Variants of an antibody Fv against a Dabb family protein

The target is a Dabb family protein from Dokdonia, and the sequence shown may be one domain of it. The structures and binding effects described here all come from computational prediction; none has been measured.

Target sequence: MKLSVALFVLIITLGCSQENTTSTREISKQEMKHTRQLRHMVLFKFNEESTIQEIEKIVTDFSTLPSQIKSIKDYEWGLHKSAEDLNKGFTHAFLLTFDSQDGLDTYLPHTAHQNFVASIQPHIADVMVIDYWTN

The site combines a helical stretch from Leu108 to His123, strand residues around His40 to Phe44 and Ala125 to Val129, and a loop at Glu49 to Thr51. It offers a greasy surface (Val117, Ile120, Val127), polar Gln114 and Gln121, and acidic Glu49, Glu54 and Asp126.

The binder is an antibody Fv with a heavy chain (HC) and a light chain (LC), each numbered sequentially from its first residue.

Starting binder, HC then LC: VH: QVQLKQSGPGLVAPSQSLSITCTVSGFDLARYESSWVRQPPGKGLEWLGVIIFEYVEMYNSALKSRLTISKDNSKSQVFLKMNSLQSEDTARYYCASGRLFDKREEYWGQGTSVTVSA VL: DVLMTQSPLSLPVSLGDQASISCRSSQSVGVSSKRNFLEWYLQKPGQSPKLLIYKASKRYSGVPNRFSGSGSGTDFTLKISRVEAEDLGVYYCFQSLKFPRTFGGGTKLEIK

Predicted starting complex, target first:
């Protein structure tokens, strides 16, 4: 009775600690690799003739897309505010987030997105798009 | 030198499909929208559709169920596919590309004559 | 769909005459009095259509100044101040604002 209890506890404790630590790191690296997100950044330059009301409607309509297109995981927009005059006439920035390329590939041809692009065409002078994976 | 060169079959059997390729040179297709227009013999121009960017497609309302427009910027090509052709689809089919957001640059292909007959 | 109605369907002229072609749309093709998405094309026999006028009044590159466009909203006019032999053919108006985009029925400019 006395000999069997002390010997088995010591051996089991050492082996379990090292295996659990290694497995946790491997899982964490795999999860980080799969959690990279795709950013879709859109910058607009508007025509000189576009009114404030027309531009505000475009912002409102763009901001409605996340409720219509489920692959959009995050959305924000903002106005150019830098004191440096390096924006090249682009005044509005929109940033969409997707969990995968498949999410972006679902967004781009989506009917709601197509209708939005068609509706803004008379007011846009130029567009810039930057897509990137998060690091 | 800008060119839009069209290829595709000139004769199509009824109920078959039409495919036309428009190959562009002298400009970057990614900066242009591309349209298809047809003209039946002795008749006016009929707008078929447009592709804006790689993924925004708008079509003639009456023909929408039979049309597909697509493009491949890396190959400088625009495609028209039309299904279930009938004799009424006999026409000259044109591709045209125009600069996005302005009309200062617009270019037309020579057209493809398509006859639908048994 | 926006219906584009041209008149006349045929316009016989003598060389040197002024010509005027009307285009009317069933809906406004302008987003303002200055921003009208109306094009004019000329198609000569056996040729592809050629853009003459865009945004109702702007001449495309290489188009002679004897061509002028005017109008807004639903009513548009193409004028040729002095018709030349190279101007003969079929003229089409086209609206590019609303989808589907649509052509008018055409106006044939021909010698009397």
């Amino acid at each position: 009775m006395k000999l069997s209890v002390a010997l088995f506890v010591l051996i089991i404790t050492l082996g379990c600690s090292q295996e659990n630590t290694t497995s946790t790191r491997e899982i964490s690296k795999q999860e980080m690799k799969h959690t990279r997100q795709l950013r879709h950044m859109v910058l607009f330059k508007f025509n000189e003739e576009s009114t404030i009301q027309e531009i505000e409607k475009i912002v409102t309509d763009f901001s409605t897309l996340p409720s219509q297109i489920k692959s959009i995981k995050d959305y924000e927009w903002g106005l150019h505010k830098s004191a440096e005059d390096l924006n090249k006439g682009f005044t509005h920035a929109f940033l969409l987030t997707f969990d995968s390329q498949d999410g972006l590939d679902t967004y781009l041809p989506h009917t709601a997105h197509q209708n939005f692009v068609a509706s803004i065409q008379p007011h846009i002078a130029d567009v810039m798009v930057i897509d990137y994976w998060t690091n | 030198q800008v060119q839009l060169k069209q290829s595709g079959p000139g004769l199509v059997a009824p109920s078959q499909s039409l495919s036309i390729t428009c190959t562009v040179s002298g400009f970057d297709l990614a900066r242009y929208e591309s349209s298809w227009v047809r003209q039946p013999p002795g008749k006016g121009l009929e707008w078929l559709g447009v592709i804006i960017f790689e993924y925004v497609e708008m079509y003639n309302s009456a023909l929408k169920s039979r049309l597909t427009i697509s493009k491949d910027n890396s190959k400088s090509q625009v495609f028209l596919k039309m299904n279930s052709l009938q004799s009424e689809d006999t026409a000259r089919y044109y591709c045209a590309s125009g600069r996005l957001f302005d009309k200062r640059e617009e270019y037309w292909g020579q057209g493809t004559s398509v006859t639908v007959s048994a | 769909d926006v219906l584009m109605t041209q008149s006349p369907l045929s316009l016989p002229v003598s060389l040197g005459d002024q010509a005027s072609i009307s285009c009317r749309s069933s809906q406004s093709v302008g987003v303002s009095s200055k921003r009208n998405f109306l094009e004019w094309y000329l198609q000569k026999p056996g040729q592809s259509p050629k853009l003459l006028i865009y945004k109702a009044s702007k001449r495309y590159s290489g188009v002679p100044n004897r061509f002028s466009g005017s109008g807004s909203g639903t009513d548009f006019t193409l004028k040729i101040s002095r018709v030349e032999a190279e101007d003969l053919g079929v003229y089409y108006c086209f609206q590019s604002l609303k989808f589907p985009r649509t052509f008018g029925g055409g106006t044939k400019l021909e010698i009397k």

In the starting model, HC CDR2 lies along Gln114 and Val117, HC Phe101 in CDR3 covers Ile124 to Val127, and HC Arg31 pairs with Asp126. The light chain reaches Pro122, His123 and Glu54. This binder is the first reference; each variant is compared with the reference of the moment.

1. Q: Hey, HC p.Val56His + LC p.Arg35Thr: good idea or bad idea for binding? In the reference, HC Val56 (CDR2) packs against the target's Gln114 and Val117. LC Arg35 (CDR1) rests on Glu49, forms a salt bridge with Glu54 and hydrogen-bonds to His123.
A: Bad idea; predicted binding drops by a large margin, and the reference stays. The model gives no reliable placement for either new side chain. Threonine carries no charge, so loss of the salt bridge to Glu54 probably contributes, but the two mutations are not separated.

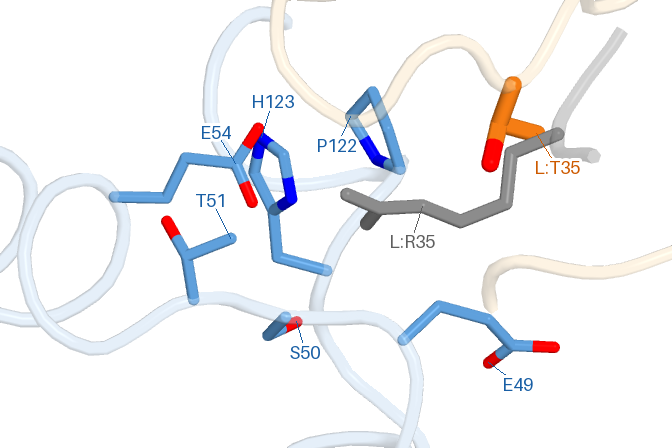
LC p.Arg35Thr, with the old side chain gray, the new one orange and the target residues blue, including Glu49, Glu54 and His123. Only one of the repeated predictions is pictured each time, with dashes for its possible hydrogen bonds; the text counts only contacts that most of the models share.

2. Q: If LC p.Leu97Phe were made, would you call the result a stronger or weaker binder? LC Leu97, in CDR3, packs against Pro122 of the target.
A: Weaker, and by a lot, according to the prediction. The reference keeps Leu97. Phe97 still packs against Pro122, so the listed contacts don't explain the drop. The ring's greater bulk may be hard to accommodate here.

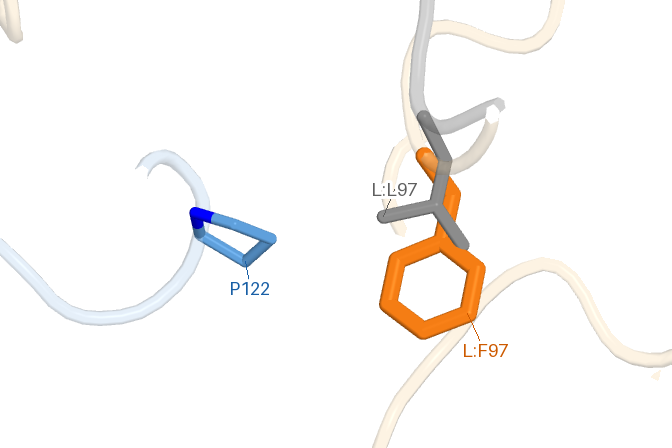
LC p.Leu97Phe beside the target's Pro122.

3. Q: Give a verdict on HC p.Glu54Phe + LC p.Val31Leu: tighter, looser, or same binding? HC Glu54 (CDR2) has no steady contact with the target. LC Val31 (CDR1) packs against Pro122 and His123.
A: Tighter, the model predicts, and both mutations enter the reference. HC Phe54 now packs against Leu108, while LC Leu31 keeps Pro122 but not His123. Swapping an idle charge for a greasy ring beside a greasy target residue probably helps, though the pair can't be credited separately.

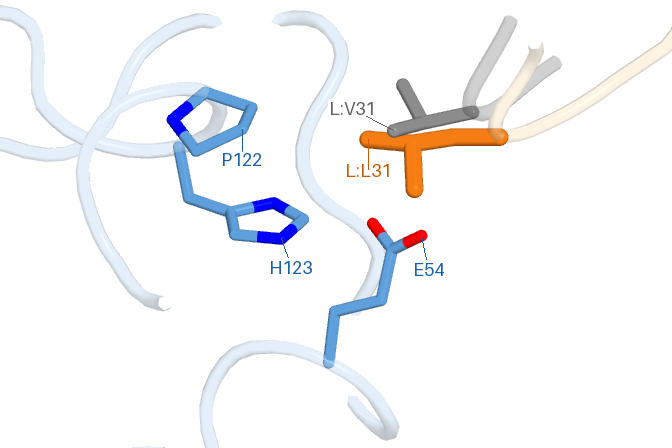
LC p.Val31Leu near the target's Glu54, Pro122 and His123.

4. Q: Identify the impact of HC p.Val56Asn + HC p.Phe101Leu on the binding strength of this binder. Val56 packs against Gln114 and Val117. Phe101, in CDR3, packs against Ile124, Ala125, Asp126 and Val127.
A: Predicted binding strength decreases, so the reference is unchanged. Asn56 keeps both neighbors and adds a hydrogen bond to Gln114, but Leu101 reaches only Asp126. The pose also shifts: HC Phe54 gains Val117 and Val127, while HC Tyr55 loses Leu108 and His113. The smaller, non-aromatic side chain at 101 may cover too little surface, but the mutations come together.

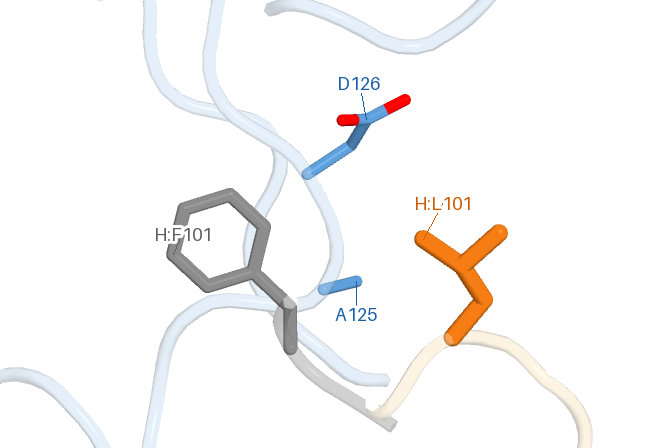
HC p.Phe101Leu near the target's Ala125 and Asp126, with the old binder laid onto the new pose.

5. Q: Tell me what HC p.Tyr55Trp + LC p.Leu31Pro does to affinity for the target. HC Tyr55 (CDR2) packs against Leu108 and His113, and LC Leu31 against Pro122.
A: It lowers the predicted affinity, and neither mutation is kept. HC Trp55 holds on to Leu108, loses His113 and gains a hydrogen bond from its backbone to Gln114. LC Pro31 moves from Pro122 to His123. The pose shifts, and HC Phe53 and Val56 lose their contacts with Val117 and Gln114 respectively. Those losses may matter, but nothing here shows which mutation causes them.

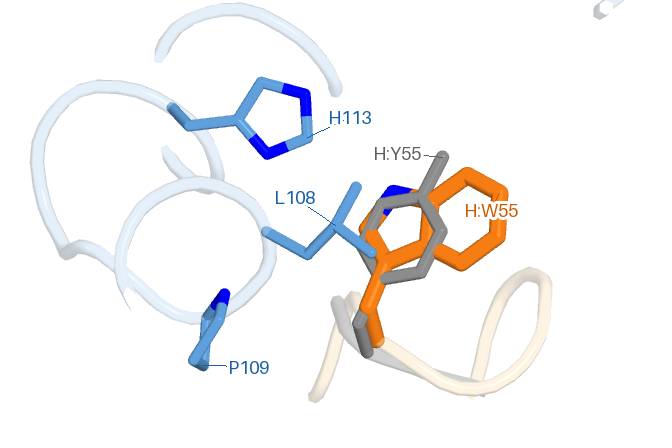
HC p.Tyr55Trp near the target's Leu108, Pro109 and His113.

6. Q: If the binder carried HC p.Phe101Trp + LC p.Leu31Gln, would its binding to the target get stronger? HC Phe101 covers Ile124 through Val127, and LC Leu31 sits against Pro122.
A: No, it would weaken instead, and the predicted loss is large. The reference stands. Neither new side chain is placed reliably, so there are no contacts to interpret. Tryptophan may be too large for the space phenylalanine fills, and glutamine brings polarity to a greasy contact; either could be at fault.

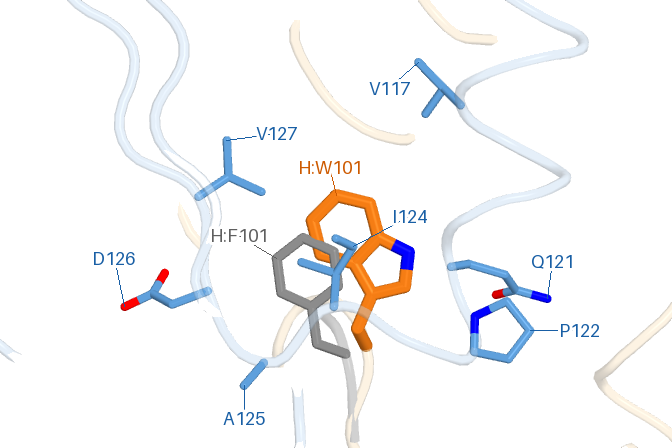
HC p.Phe101Trp near target residues including Ile124, Ala125, Asp126 and Val127.

7. Q: Hey, HC p.Phe53Tyr: good idea or bad idea for binding? HC Phe53, in CDR2, packs against Val117 on the target's helix.
A: Neither, really. Predicted binding holds about steady, and the reference keeps Phe53. Tyr53 also packs against Val117, while neighboring HC Tyr55 loses its contact with His113. Both residues are aromatic and similar in size, which probably explains the small effect.

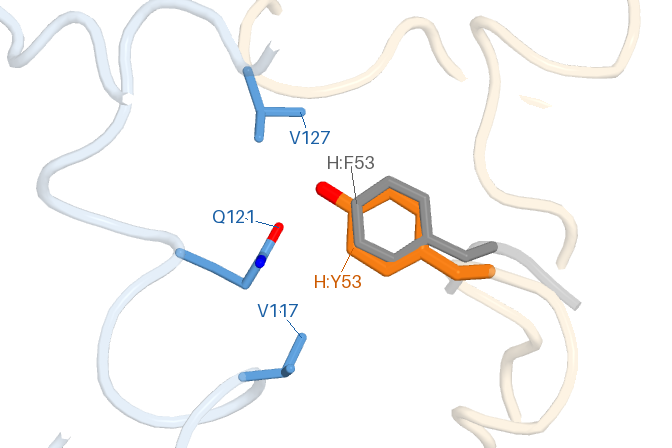
HC p.Phe53Tyr near the target's Val117, Gln121 and Val127.

8. Q: If HC p.Asp102Gly were made, would you call the result a stronger or weaker binder? HC Asp102 sits in CDR3, next to Phe101, and makes no steady contact with the target.
A: Stronger, as modelled, and Gly102 joins the reference. Glycine itself comes only marginally close to Ala125. The gains appear elsewhere as the pose shifts: HC Glu33 hydrogen-bonds to Gln121, HC Phe53 packs against Gln121 and HC Phe54 against Val42. HC Tyr55 loses Leu108 and His113, and LC Leu31 loses Pro122. The benefit is probably indirect, through this resettling.

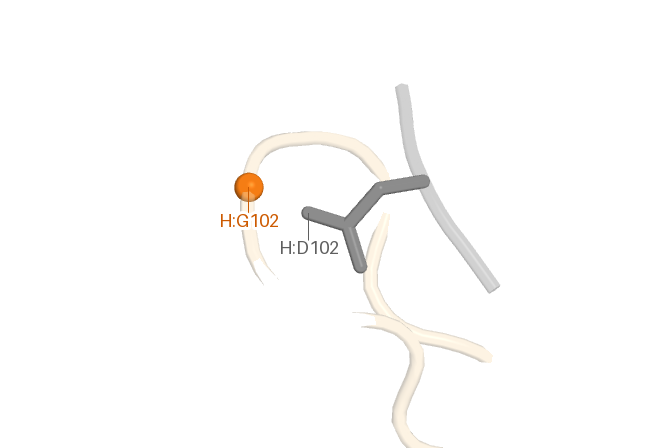
HC p.Asp102Gly, with the old binder laid onto the new pose and no target residue close enough to be drawn.

9. Q: Give a verdict on HC p.Phe101Tyr + LC p.Leu97Val: tighter, looser, or same binding? HC Phe101 packs against Ile124, Ala125, Asp126 and Val127; LC Leu97 packs against Pro122.
A: Looser, with a large predicted loss, so the reference stays put. HC Tyr101 keeps all four neighbors, but LC Val97 has only a marginal contact with Pro122. LC Leu31 exchanges His123 for Pro122. Valine's smaller side chain may leave Pro122 poorly covered, although a cost from the tyrosine can't be excluded.

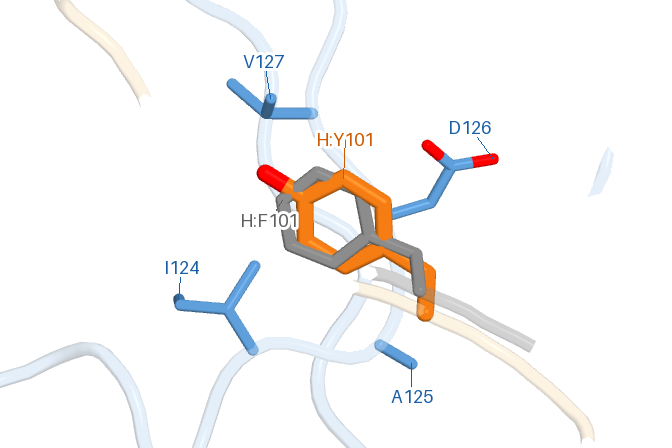
HC p.Phe101Tyr near the target's Ile124, Ala125, Asp126 and Val127.

10. Q: Identify the impact of HC p.Val56Thr on the binding strength of this binder. Val56 packs against Gln114 and Val117.
A: Predicted binding strength increases, and Thr56 enters the reference. It keeps both contacts and adds a hydrogen bond to Gln114. Nearby, HC Ile52 now packs against Val117, Phe53 against Ile120 and Phe54 against Phe44. Threonine is close to valine in size but has a polar group, which probably suits a spot between a polar and a greasy residue.

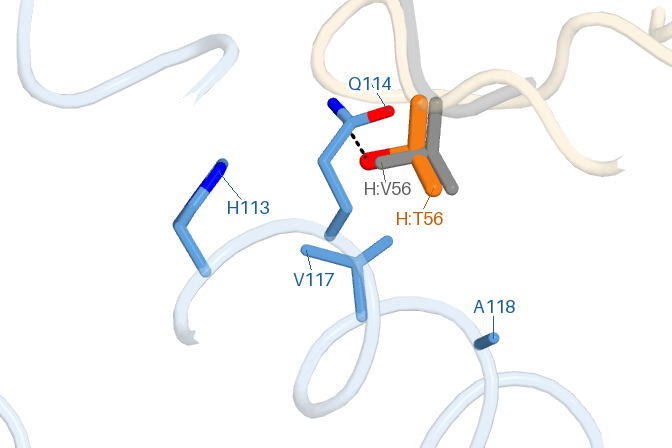
HC p.Val56Thr near the target's His113, Gln114, Val117 and Ala118.

11. Q: Tell me what HC p.Phe101Glu + LC p.Arg35Lys does to affinity for the target. HC Phe101 packs against Ile124 through Val127. LC Arg35 packs against Glu49, hydrogen-bonds to its backbone and forms a salt bridge with Glu54.
A: It lowers the predicted affinity greatly, and both mutations are dropped. LC Lys35 keeps every listed contact of the arginine. HC Glu101 forms a salt bridge with Lys45 but loses Ile124 and Val127, and its negative charge lies close to that of Asp126. That repulsion is a likely cost, though the lysine isn't tested alone.

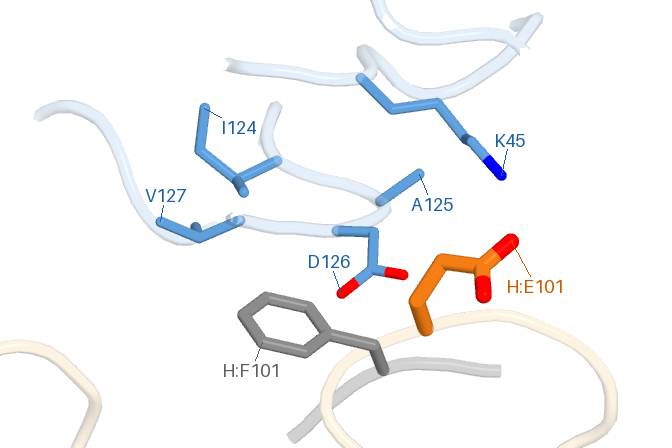
HC p.Phe101Glu near the target's Lys45, Ile124, Ala125, Asp126 and Val127.

12. Q: If the binder carried HC p.Phe101Asn, would its binding to the target get stronger? Phe101 still packs against Ile124, Ala125, Asp126 and Val127.
A: No, it would weaken instead, the model says, and Phe101 remains in the reference. Asn101 contacts Asn47 and hydrogen-bonds to it and to the backbones of Gln121 and Ile124. Here the mutation is alone, so the loss belongs to it: the new polar contacts apparently don't make up for the greasy packing of the ring.

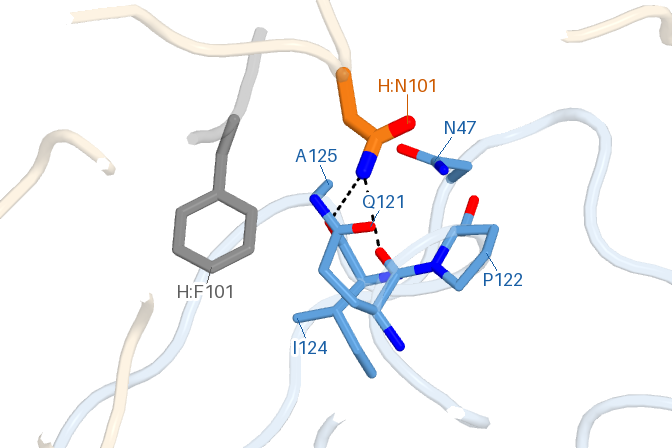
HC p.Phe101Asn near target residues including Asn47, Gln121 and Ile124, with the old binder laid onto the new pose.

13. Q: Hey, HC p.Ser34Gly + HC p.Glu57Arg: good idea or bad idea for binding? Ser34 (CDR1) has no steady target contact. Glu57 (CDR2) hydrogen-bonds to Gln114 through its backbone.
A: Good idea, predicted affinity rises, and both mutations join the reference. Gly34 still touches nothing steadily, and Arg57 makes the same backbone hydrogen bond. The contacts don't explain the gain, nor do they show which mutation brings it.

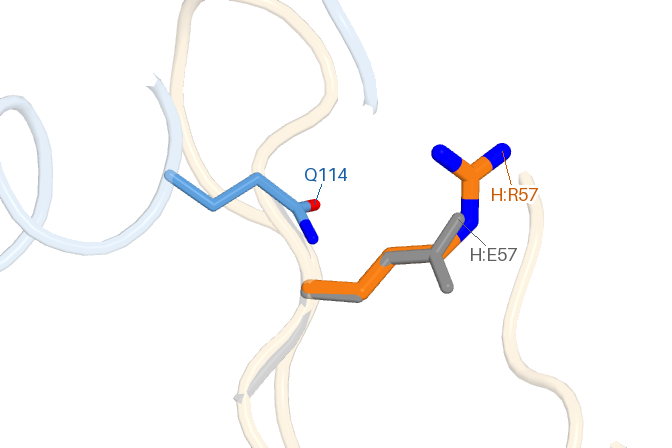
HC p.Glu57Arg beside the target's Gln114.

14. Q: If LC p.Arg101Gly were made, would you call the result a stronger or weaker binder? LC Arg101, in CDR3, hydrogen-bonds to Gln121.
A: Weaker, with a large predicted loss, and the reference keeps Arg101. Gly101 has no steady contact with the target. Glycine has no side chain to replace the arginine's, so losing the bond to Gln121 is the likely reason.

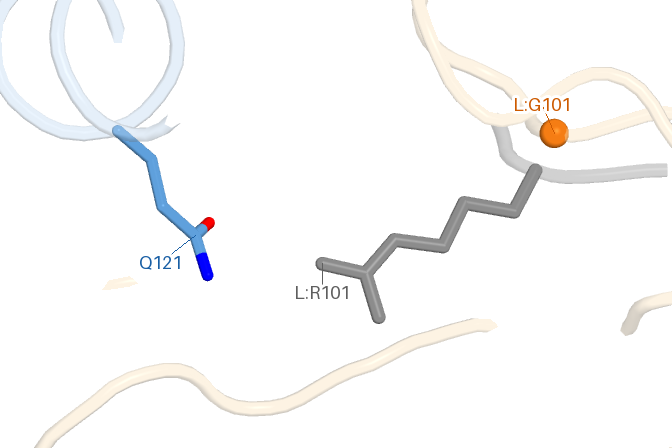
LC p.Arg101Gly beside the target's Gln121.

The best design overall is therefore the reference after variant 13. It carries HC p.Ser34Gly + HC p.Glu54Phe + HC p.Val56Thr + HC p.Glu57Arg + HC p.Asp102Gly + LC p.Val31Leu, and is predicted to bind far better than the starting binder.

Final binder, HC then LC: VH: QVQLKQSGPGLVAPSQSLSITCTVSGFDLARYEGSWVRQPPGKGLEWLGVIIFFYTRMYNSALKSRLTISKDNSKSQVFLKMNSLQSEDTARYYCASGRLFGKREEYWGQGTSVTVSA VL: DVLMTQSPLSLPVSLGDQASISCRSSQSVGLSSKRNFLEWYLQKPGQSPKLLIYKASKRYSGVPNRFSGSGSGTDFTLKISRVEAEDLGVYYCFQSLKFPRTFGGGTKLEIK

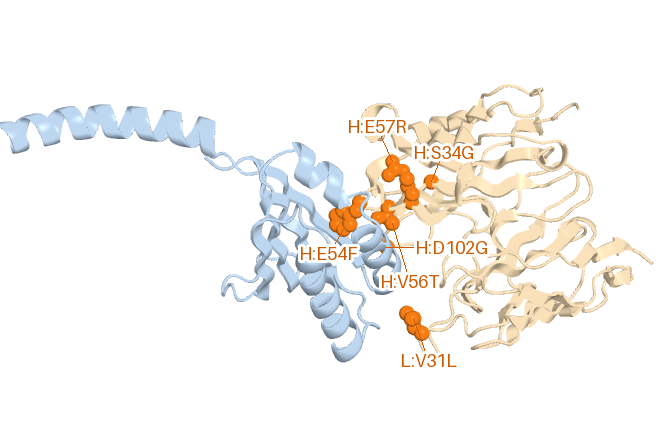
The whole final complex, with the target pale blue, the binder pale orange and the side chains that differ from the start as orange spheres.

What this target wants from a binder

The predictions favor a greasy, aromatic center on the heavy chain. Position 101 favors phenylalanine over Ile124 to Val127: asparagine alone weakens binding, and leucine, tryptophan, tyrosine and glutamate all appear in losing pairs. Position 53 accepts phenylalanine or tyrosine. Phenylalanine at 54 ends up among Val42, Phe44, Val117 and Val127, though it arrives together with LC Leu31. Position 56 favors threonine, small and partly polar, between Gln114 and Val117. Glycine at 102 helps without much contact of its own, while the gain from Gly34 and Arg57 remains unexplained.

On the light chain, Arg101 should stay for Gln121, and Leu97 for Pro122, since phenylalanine costs a great deal and valine sits in a losing pair. Arg35 suits acidic Glu49 and Glu54; lysine makes the same contacts but is untested alone. HC Arg31 and Glu33, bonded to Asp126 and Gln121, are never varied, so keeping them is only the cautious choice.

The predictions advise against placing a negative charge near Asp126, trading the ring at HC 101 for polar contacts, and removing the light-chain arginines.